Student: The target is a YkgJ family cysteine cluster protein from Planctomycetota, possibly just one domain of it: MSDPAPWYAEGLRFTCTQCGNCCRGPEPGYVEVDADEVAAIAGFLGIDVREFGKRYLRRAAHGAVSLTEKPNLDCVFWRDGVGCEVYEVRPVQCRTFPFWPEVLESEDSWLEYSAECPGMDRGKRYTLAQIERSLHEGQPTGRSRKLPLA

The starting design is a 66-residue minibinder: RFYRFESERRRFMRRIFLPILREFKRNFGDDEELVERLLRELVEAFKDEGMRVSYEQLLRIYRRVQ

This is the structural model for those sequences.
């Protein structure tokens, strides 16, 4: 019966305030996408996937396909004063933050990220089941590495 | 991205910032005036490290440490 409950067993609060700290430079970011996510974002923007790939994608060093960045290393879809231009269809990586294994590793990890994410410990309470579902949904699948680029 | 980003900033958090908060809380608890002064100084230190953190965020972190 008593596997130890995770430290977040009582749930955690989070809301995205679109502050941009996870989306902006000056450090480069890698937002991995797979074919389904590319199709969803391209459809949202009203362009075909080949045009989308030319404008918004790049191959990352480890072989996966990522959204590209602006010259200042902001995510290509981050816009000051607006937020993420494709928020409704954002990739699973962005949609599942802060419920990533490395953030949930310990209370200390959560605290470290919360210093730069003002939405942590605020807003909706996510239950343990909801957090575990986000963790599962965000697991890497390798499908980004198989995405051809034109 | 946050977990790539943290090679420098997460080190600062772990090695400098959180220990300072823990030590202060051990010594002064929740004394409102002293905590406010500490946290406002830390807002400035965070700016020096290129990180934007509000007083309100720091207060929430302070309440969770230990």
């Amino acid at each position: 019966m008593s596997d130890p409950a995770p430290w977040y067993a009582e749930g955690l609060r989070f809301t995205c305030t679109q502050c941009g700290n996870c989306c902006r430079g000056p450090e480069p970011g890698y937002v991995e996408v797979d074919a389904d996510e590319v199709a969803a974002i391209a459809g949202f923007l009203g362009i075909d996937v080949r045009e989308f790939g030319k404008r918004y994608l790049r191959r990352a060093a480890h072989g996966a396909v990522s959204l590209t960045e602006k010259p200042n290393l902001d995510c290509v879809f981050w816009r000051d004063g607006v937020g993420c231009e494709v928020y409704e269809v954002r990739p699973v990586q962005c949609r599942t933050f802060p419920f990533w294994p490395e953030v949930l590793e310990s209370e200390d990890s959560w605290l470290e990220y919360s210093a730069e994410c003002p939405g942590m410990d605020r807003g909706k309470r996510y239950t343990l089941a909801q957090i575990e579902r986000s963790l599962h949904e965000g697991q890497p699948t390798g499908r980004s590495r198989k995405l051809p680029l034109a | 991205r946050f977990y790539r980003f943290e090679s420098e900033r997460r080190r600062f958090m772990r090695r400098i910032f959180l220990p300072i908060l823990r030590e202060f809380k051990r010594n002064f608890g929740d004394d409102e005036e002293l905590v406010e002064r500490l946290l406002r100084e830390l807002v400035e230190a965070f700016k020096d490290e290129g990180m934007r953190v509000s007083y309100e965020q720091l207060l929430r972190i302070y309440r969770r440490v230990q």

How does it sit?

Tutor: The binder's opening loop lays Phe2 against the target's Cys22, Phe97, Trp100 and Tyr113. Its first and third helices lie along the target helix running from Asp108 to Glu116, with arginines meeting acidic side chains and nonpolar residues touching target Leu111 and Ala115. Every structure and outcome here is computed, and none has been checked by experiment.

Student: Each swap goes into the binder of the incumbent, the best design so far. What does p.Arg1Gln do?

Tutor: Predicted binding is about the same, so the starting design stays. Arg1, at the tip of the opening loop, rests on target Gly29. Glutamine spreads over Cys22 to Arg24 as well and hydrogen-bonds to the target backbone, but those extra contacts bring no clear gain.

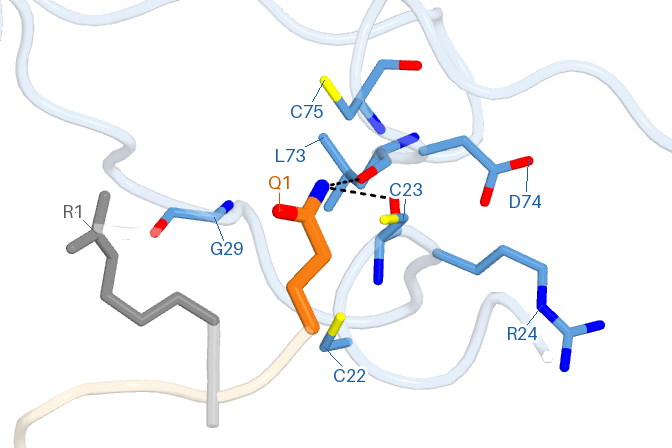
The p.Arg1Gln swap near target Cys23, Arg24 and Gly29, with the old side chain gray, the new one orange and target residues blue. In every panel, a dashed line is a polar contact in that particular model; the description keeps to bonds found in a majority of the models.

Student: And p.Val53Asp?

Tutor: That design is predicted to bind far more weakly. Val53, in the loop before the third helix, sits against target Ala115. With aspartate, the binder cannot be placed reliably. Pressing a charge against a methyl group, beside the target's acidic Glu116, is probably costly.

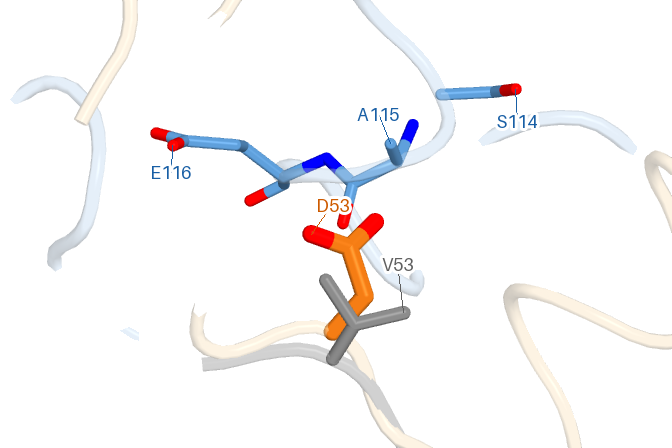
The p.Val53Asp variant laid onto the earlier pose, by target Ala115 and Glu116.

Student: What about p.Tyr3Trp?

Tutor: It is computed to be neutral and is not kept. In this model, loop residue Tyr3 only grazes target Trp100, Glu102 and Tyr113, and tryptophan merely brushes Cys22. The larger ring seems to find no better seat.

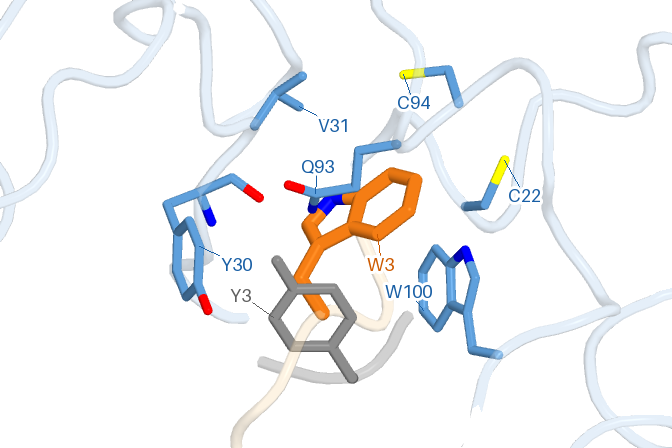
The p.Tyr3Trp swap near target Cys22 and Trp100, with the old binder laid onto the new pose.

Student: How does p.Arg60His fare?

Tutor: Predicted binding is stronger, and this design becomes the incumbent. Arg60, in the third helix, hydrogen-bonds to the backbone of target Pro118 but lies close to the target's positive Arg122. The shorter, mostly neutral histidine instead touches and hydrogen-bonds to Asp121. Relief from repulsion may contribute, along with the new partner.

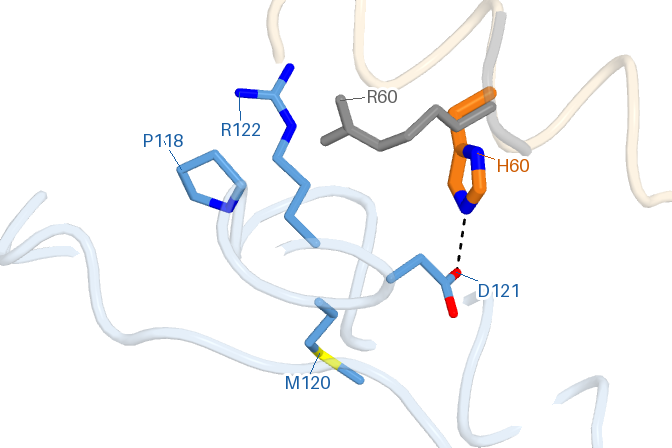
The p.Arg60His swap beside target Pro118, Asp121 and Arg122.

Student: With His60 in place, what comes of p.Arg1Pro?

Tutor: The design is predicted to bind much more tightly, so Pro1 is carried forward. In the incumbent, Arg1 lies along target Cys23 to Gly25 and makes backbone hydrogen bonds. Proline holds no lasting contact in this model, and binder Arg9 loses its salt bridge to target Glu27. The contacts don't explain the gain, though proline's ring might stiffen the start of the loop.

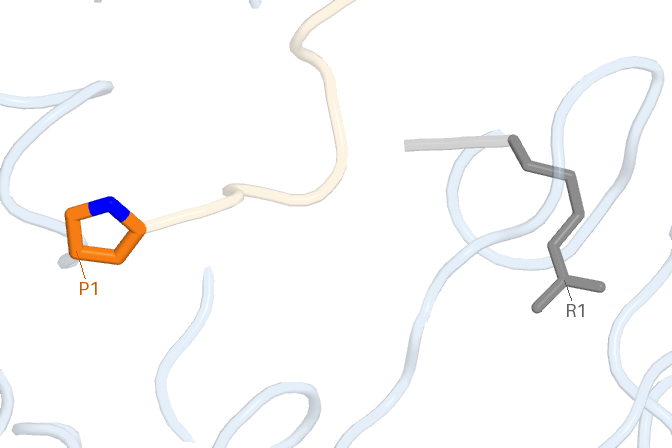
The p.Arg1Pro swap, with the old binder laid onto the new pose and no target residue near enough to draw.

Student: What happens with p.Arg9Met?

Tutor: It is computed to be strongly unfavorable. From the first helix, Arg9 forms a salt bridge with target Glu116. Methionine is also long but has no charge, and it settles on nothing. Binder Arg14 gains a bridge to target Glu112, which apparently cannot compensate.

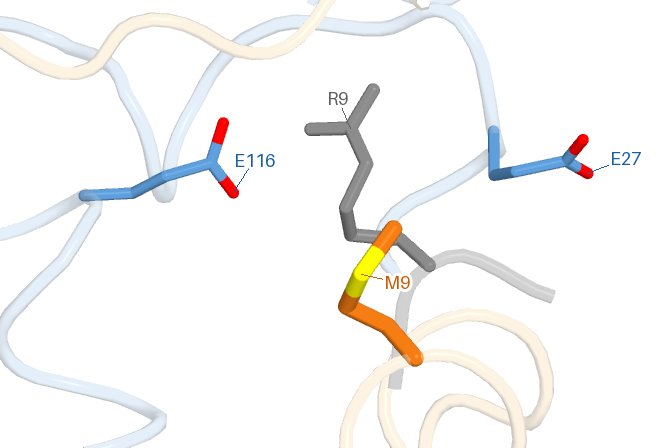
The p.Arg9Met swap near target Glu27 and Glu116.

Student: And p.Leu18Asn, further along that helix?

Tutor: Predicted binding is much weaker, with no dependable pose. Leu18 lies against target Asp108 and Glu112. Even acidic side chains have carbon stems that a leucine can cover. Asparagine is polar and a poorer helix former, so it may upset either that packing or the binder's own fold.

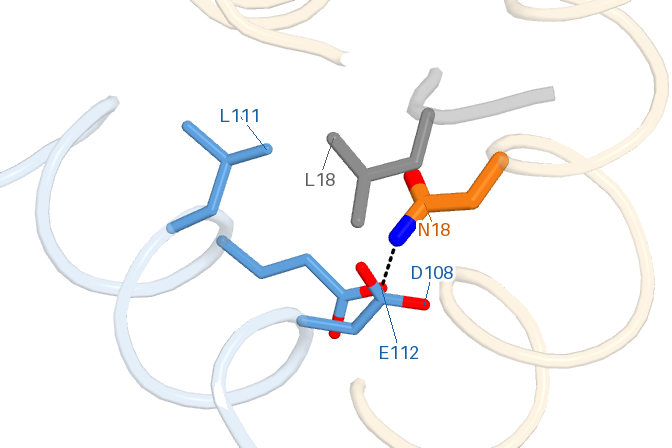
The p.Leu18Asn swap by target Asp108, Leu111 and Glu112.

Student: What does p.Ser7Lys give?

Tutor: A design predicted to bind far more weakly. Neither serine nor lysine at this loop position stays in touch with the target, and binder Arg14 actually gains bonds to target Ser109 and Glu112. The contacts leave the loss unexplained; perhaps serine helps shape the entry into the first helix.

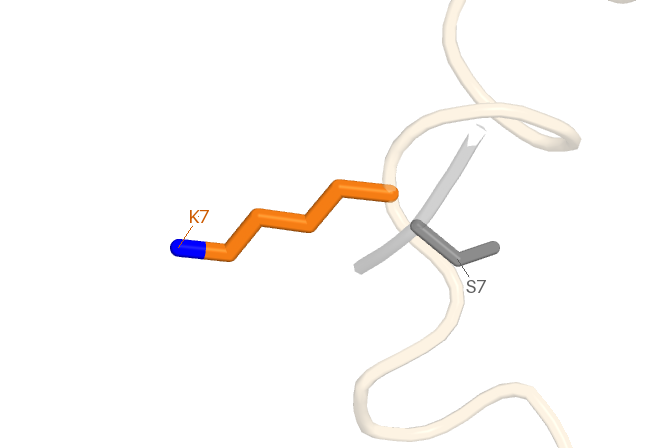
The p.Ser7Lys swap, with the old binder laid onto the new pose and no target residue in drawing range.

Student: How about p.Met13Ile?

Tutor: This swap is computed to be unfavorable. Met13, in the first helix, leans on target Glu112, while isoleucine touches Ala115 and Glu116 too. Elsewhere, binder Arg4 leaves target Trp100, binder Leu18 leaves target Asp108, and binder Arg52 loses a backbone hydrogen bond to target Glu116. The stiffer, branched side chain may fit locally at its neighbors' expense.

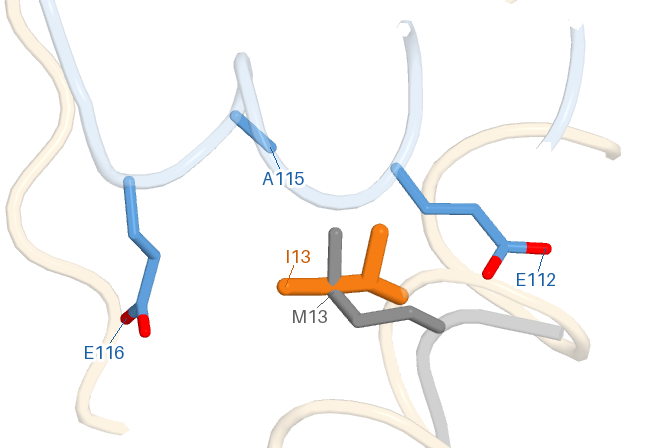
The p.Met13Ile swap against target Glu112, Ala115 and Glu116.

Student: Back at position 9, what about p.Arg9His?

Tutor: Predicted binding is weaker, though the drop is smaller than with methionine. Histidine touches target Glu116 and offers a hydrogen bond in place of the salt bridge. That suggests an order for this site: a positive charge first, then a polar donor, then a nonpolar chain.

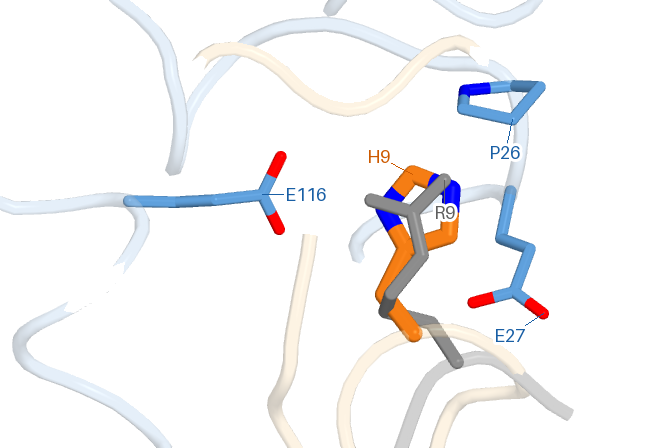
The p.Arg9His swap near target Pro26, Glu27 and Glu116.

Student: And the charge reversal p.Arg52Glu?

Tutor: It is computed to be highly unfavorable. Loop residue Arg52 does sit near the like charge of target Arg24, but it also packs against that residue and Asn21, and hydrogen-bonds to the Gly25 backbone and, through its own backbone, to Glu116. Glutamate only skims Asn21. Those contacts seem to outweigh the repulsion, and a negative charge may sit poorly near the target's acids.

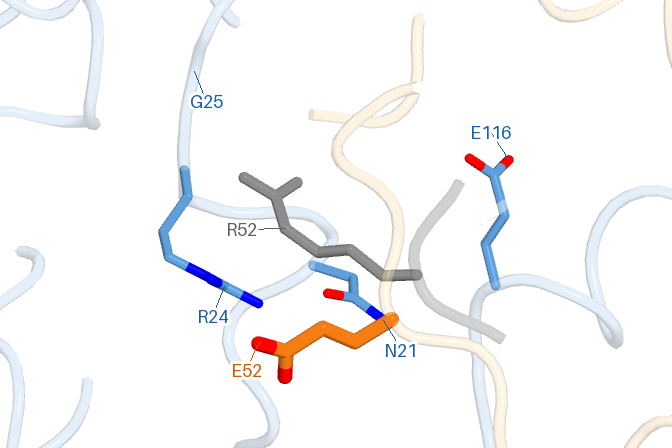
The p.Arg52Glu swap among target Asn21, Arg24, Gly25 and Glu116.

Student: What is the result of p.Arg10Ile?

Tutor: The design is predicted to bind much more weakly. Arg10, in the first helix, pairs with target Glu112 and rests on Tyr113. Isoleucine keeps the tyrosine contact but cannot form the salt bridge, and the binder shifts. Although binder Arg14 takes up target Glu112, nonpolar contact alone appears insufficient at position 10.

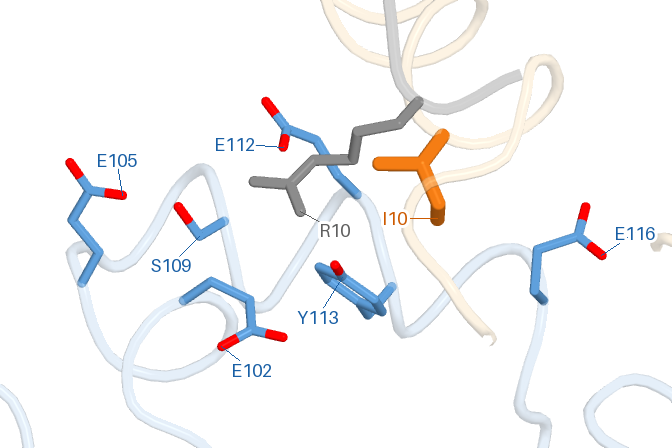
The p.Arg10Ile swap near target Glu105, Glu112 and Tyr113.

Student: Does p.Arg64His change anything?

Tutor: Predicted binding is far weaker. Near the end of the third helix, Arg64 bridges to target Glu107 and Asp121 while lying on Leu111. Histidine retains only the leucine contact, presumably lacking the reach and charge for the acids. Unlike position 60, this site has no contact with a positive target residue to relieve.

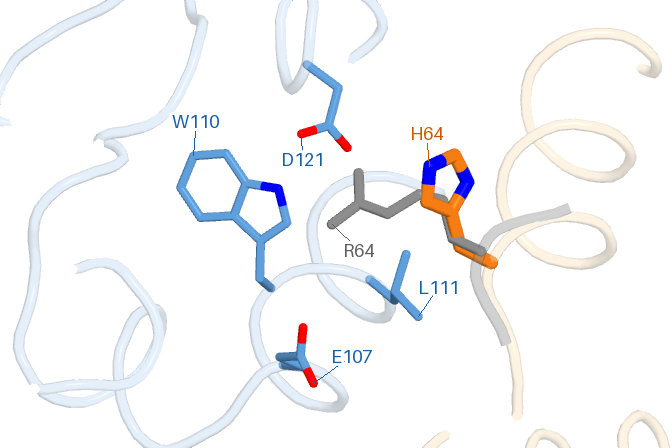
The p.Arg64His swap by target Glu107, Leu111 and Asp121.

Student: What about p.Gln57Arg?

Tutor: It is computed to be favorable, and Arg57 joins Pro1 and His60 in the new incumbent. Gln57, in the third helix, hydrogen-bonds to the backbone of target Ala115 and touches Pro118. Arginine bonds to the backbone at Ser114, Pro118 and Met120, and packs along Ser114, Ala115 and Pro118. Carbonyls exposed where a helix ends suit a positive donor, which probably offsets the proximity of target Arg122.

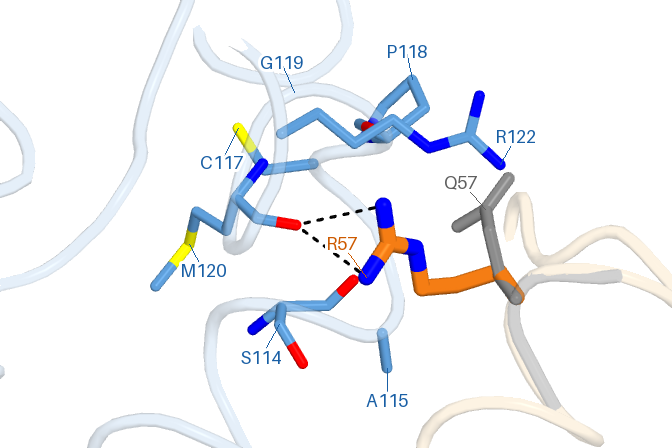
The p.Gln57Arg swap beside target Ser114, Pro118, Met120 and Arg122.

Student: How does p.Arg4Lys compare?

Tutor: That design is predicted to bind more weakly. From the opening loop, Arg4 lies on target Gln93 and Trp100, pairs with Glu102 and hydrogen-bonds to the Gly138 backbone. Lysine turns toward target Tyr30 and Glu32 instead, and binder Tyr3 loses hydrogen bonds it makes in the incumbent. The charge is preserved, so arginine's flat, multi-donor tip is likely what matters.

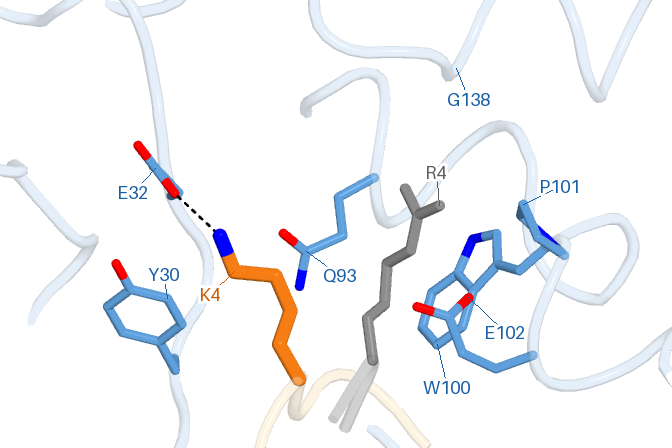
The p.Arg4Lys swap among target Tyr30, Glu32, Trp100 and Glu102.

Student: And p.Phe2His?

Tutor: Predicted binding is much weaker. Phe2 nestles among target Cys22, Phe97, Trp100, Tyr113 and Cys117. Histidine makes only glancing contact with Tyr30, Gln93 and Trp100, and binder Pro1 slips off target Gly25, Glu27 and Gly29, which it touches in the incumbent. This largely nonpolar pocket appears ill suited to a smaller, polar ring.

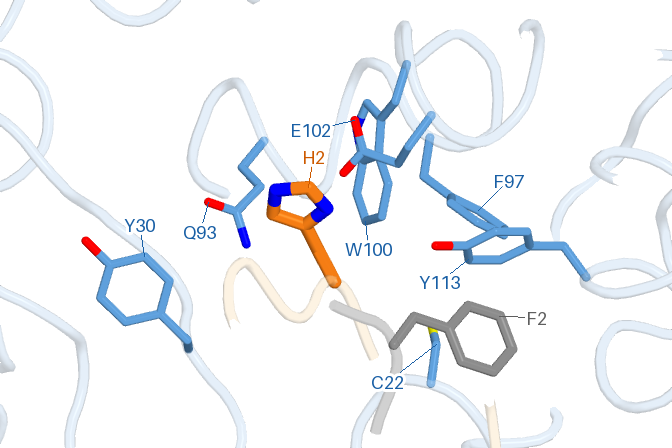
The p.Phe2His swap near target Cys22, Phe97, Trp100 and Tyr113.

Student: What does p.Glu8Pro do?

Tutor: Predicted binding hardly changes, and the incumbent stands. Neither residue keeps contact with the target, and gains elsewhere come with losses. Position 8 lies at the start of the first helix, where proline is often tolerated.

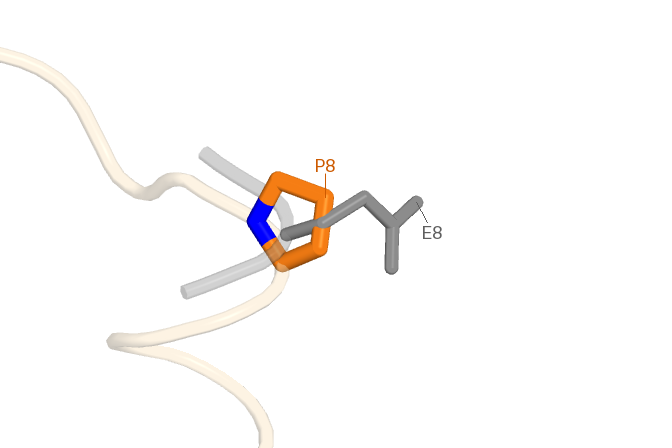
The p.Glu8Pro swap, with no target residue close enough to appear.

Student: How about p.Ile61Val?

Tutor: The design is predicted to bind about as tightly and is not adopted. Ile61, in the third helix, touches target Leu111 and Ala115. Valine, a carbon shorter, keeps only Ala115, so this particular contact with Leu111 seems dispensable.

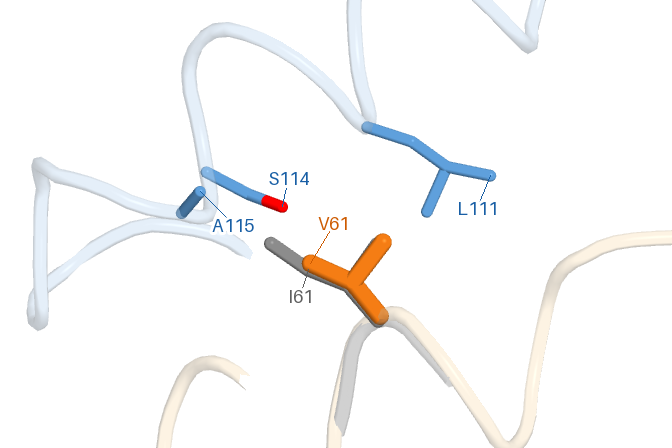
The p.Ile61Val swap next to target Leu111 and Ala115.

Student: And p.Arg10Leu?

Tutor: It is computed to be strongly unfavorable. In this incumbent, Arg10 pairs with target Glu105 and rests on Tyr113. Leucine loses both and touches Glu27 instead, while binder Arg9 loses its bridge to target Glu116. As with isoleucine, the likely problem is removing a positive charge from an acidic patch.

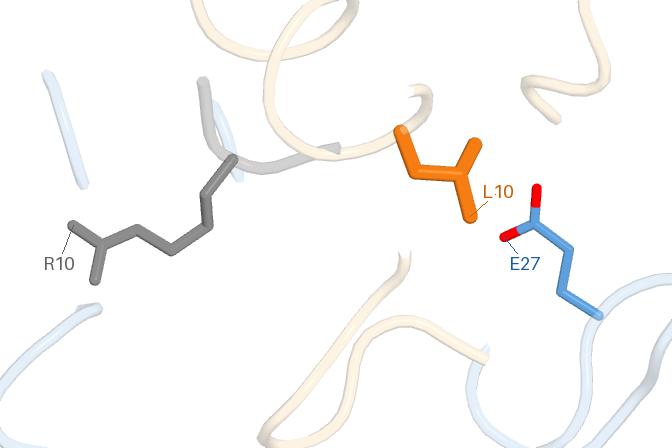
The p.Arg10Leu swap near target Glu27, with the old binder laid onto the new pose.

Student: Which design is best overall?

Tutor: The one carrying p.Arg1Pro, p.Gln57Arg and p.Arg60His. It has a confidently modelled interface and is predicted to bind far more tightly than the starting design.

Its sequence is: PFYRFESERRRFMRRIFLPILREFKRNFGDDEELVERLLRELVEAFKDEGMRVSYERLLHIYRRVQ

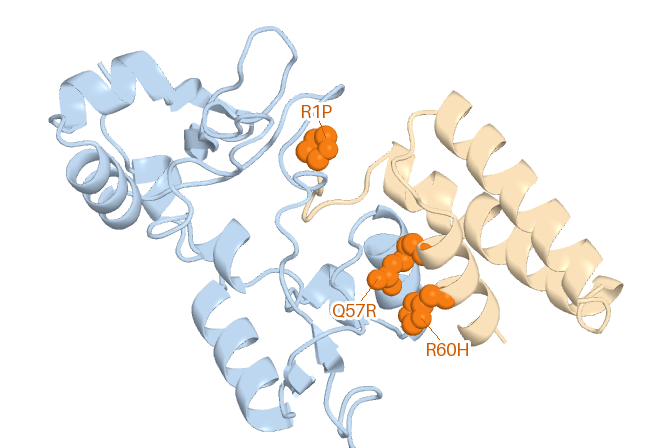
The whole final complex, with the target pale blue, the binder pale orange and side chains that differ from the start as orange spheres.

Student: So what does this target want from a binder?

Tutor: The predictions favor nonpolar anchors surrounded by well-placed arginines. The anchors are binder Phe2 in the target's aromatic pocket, Val53 against target Ala115, and Leu18 along the target helix. Binder arginines at 4, 9, 10 and 64 meet the target's Glu102, Glu116, Glu105 or Glu112, and Asp121, respectively, while those at 52 and 57 supply packing and hydrogen bonds to the target backbone. Histidine is preferred at binder position 60, beside target Asp121 and Arg122, and proline at position 1, for less clear reasons. Positions 3, 8 and 61 tolerate the swaps tried.

The predictions argue against polar replacements for the anchors, against removing or reversing the charge of arginines engaged with this surface, and against lysine at 4 or 7 and isoleucine at 13. They also caution against judging a swap by added contacts alone, or assuming that a residue away from the target is free to change.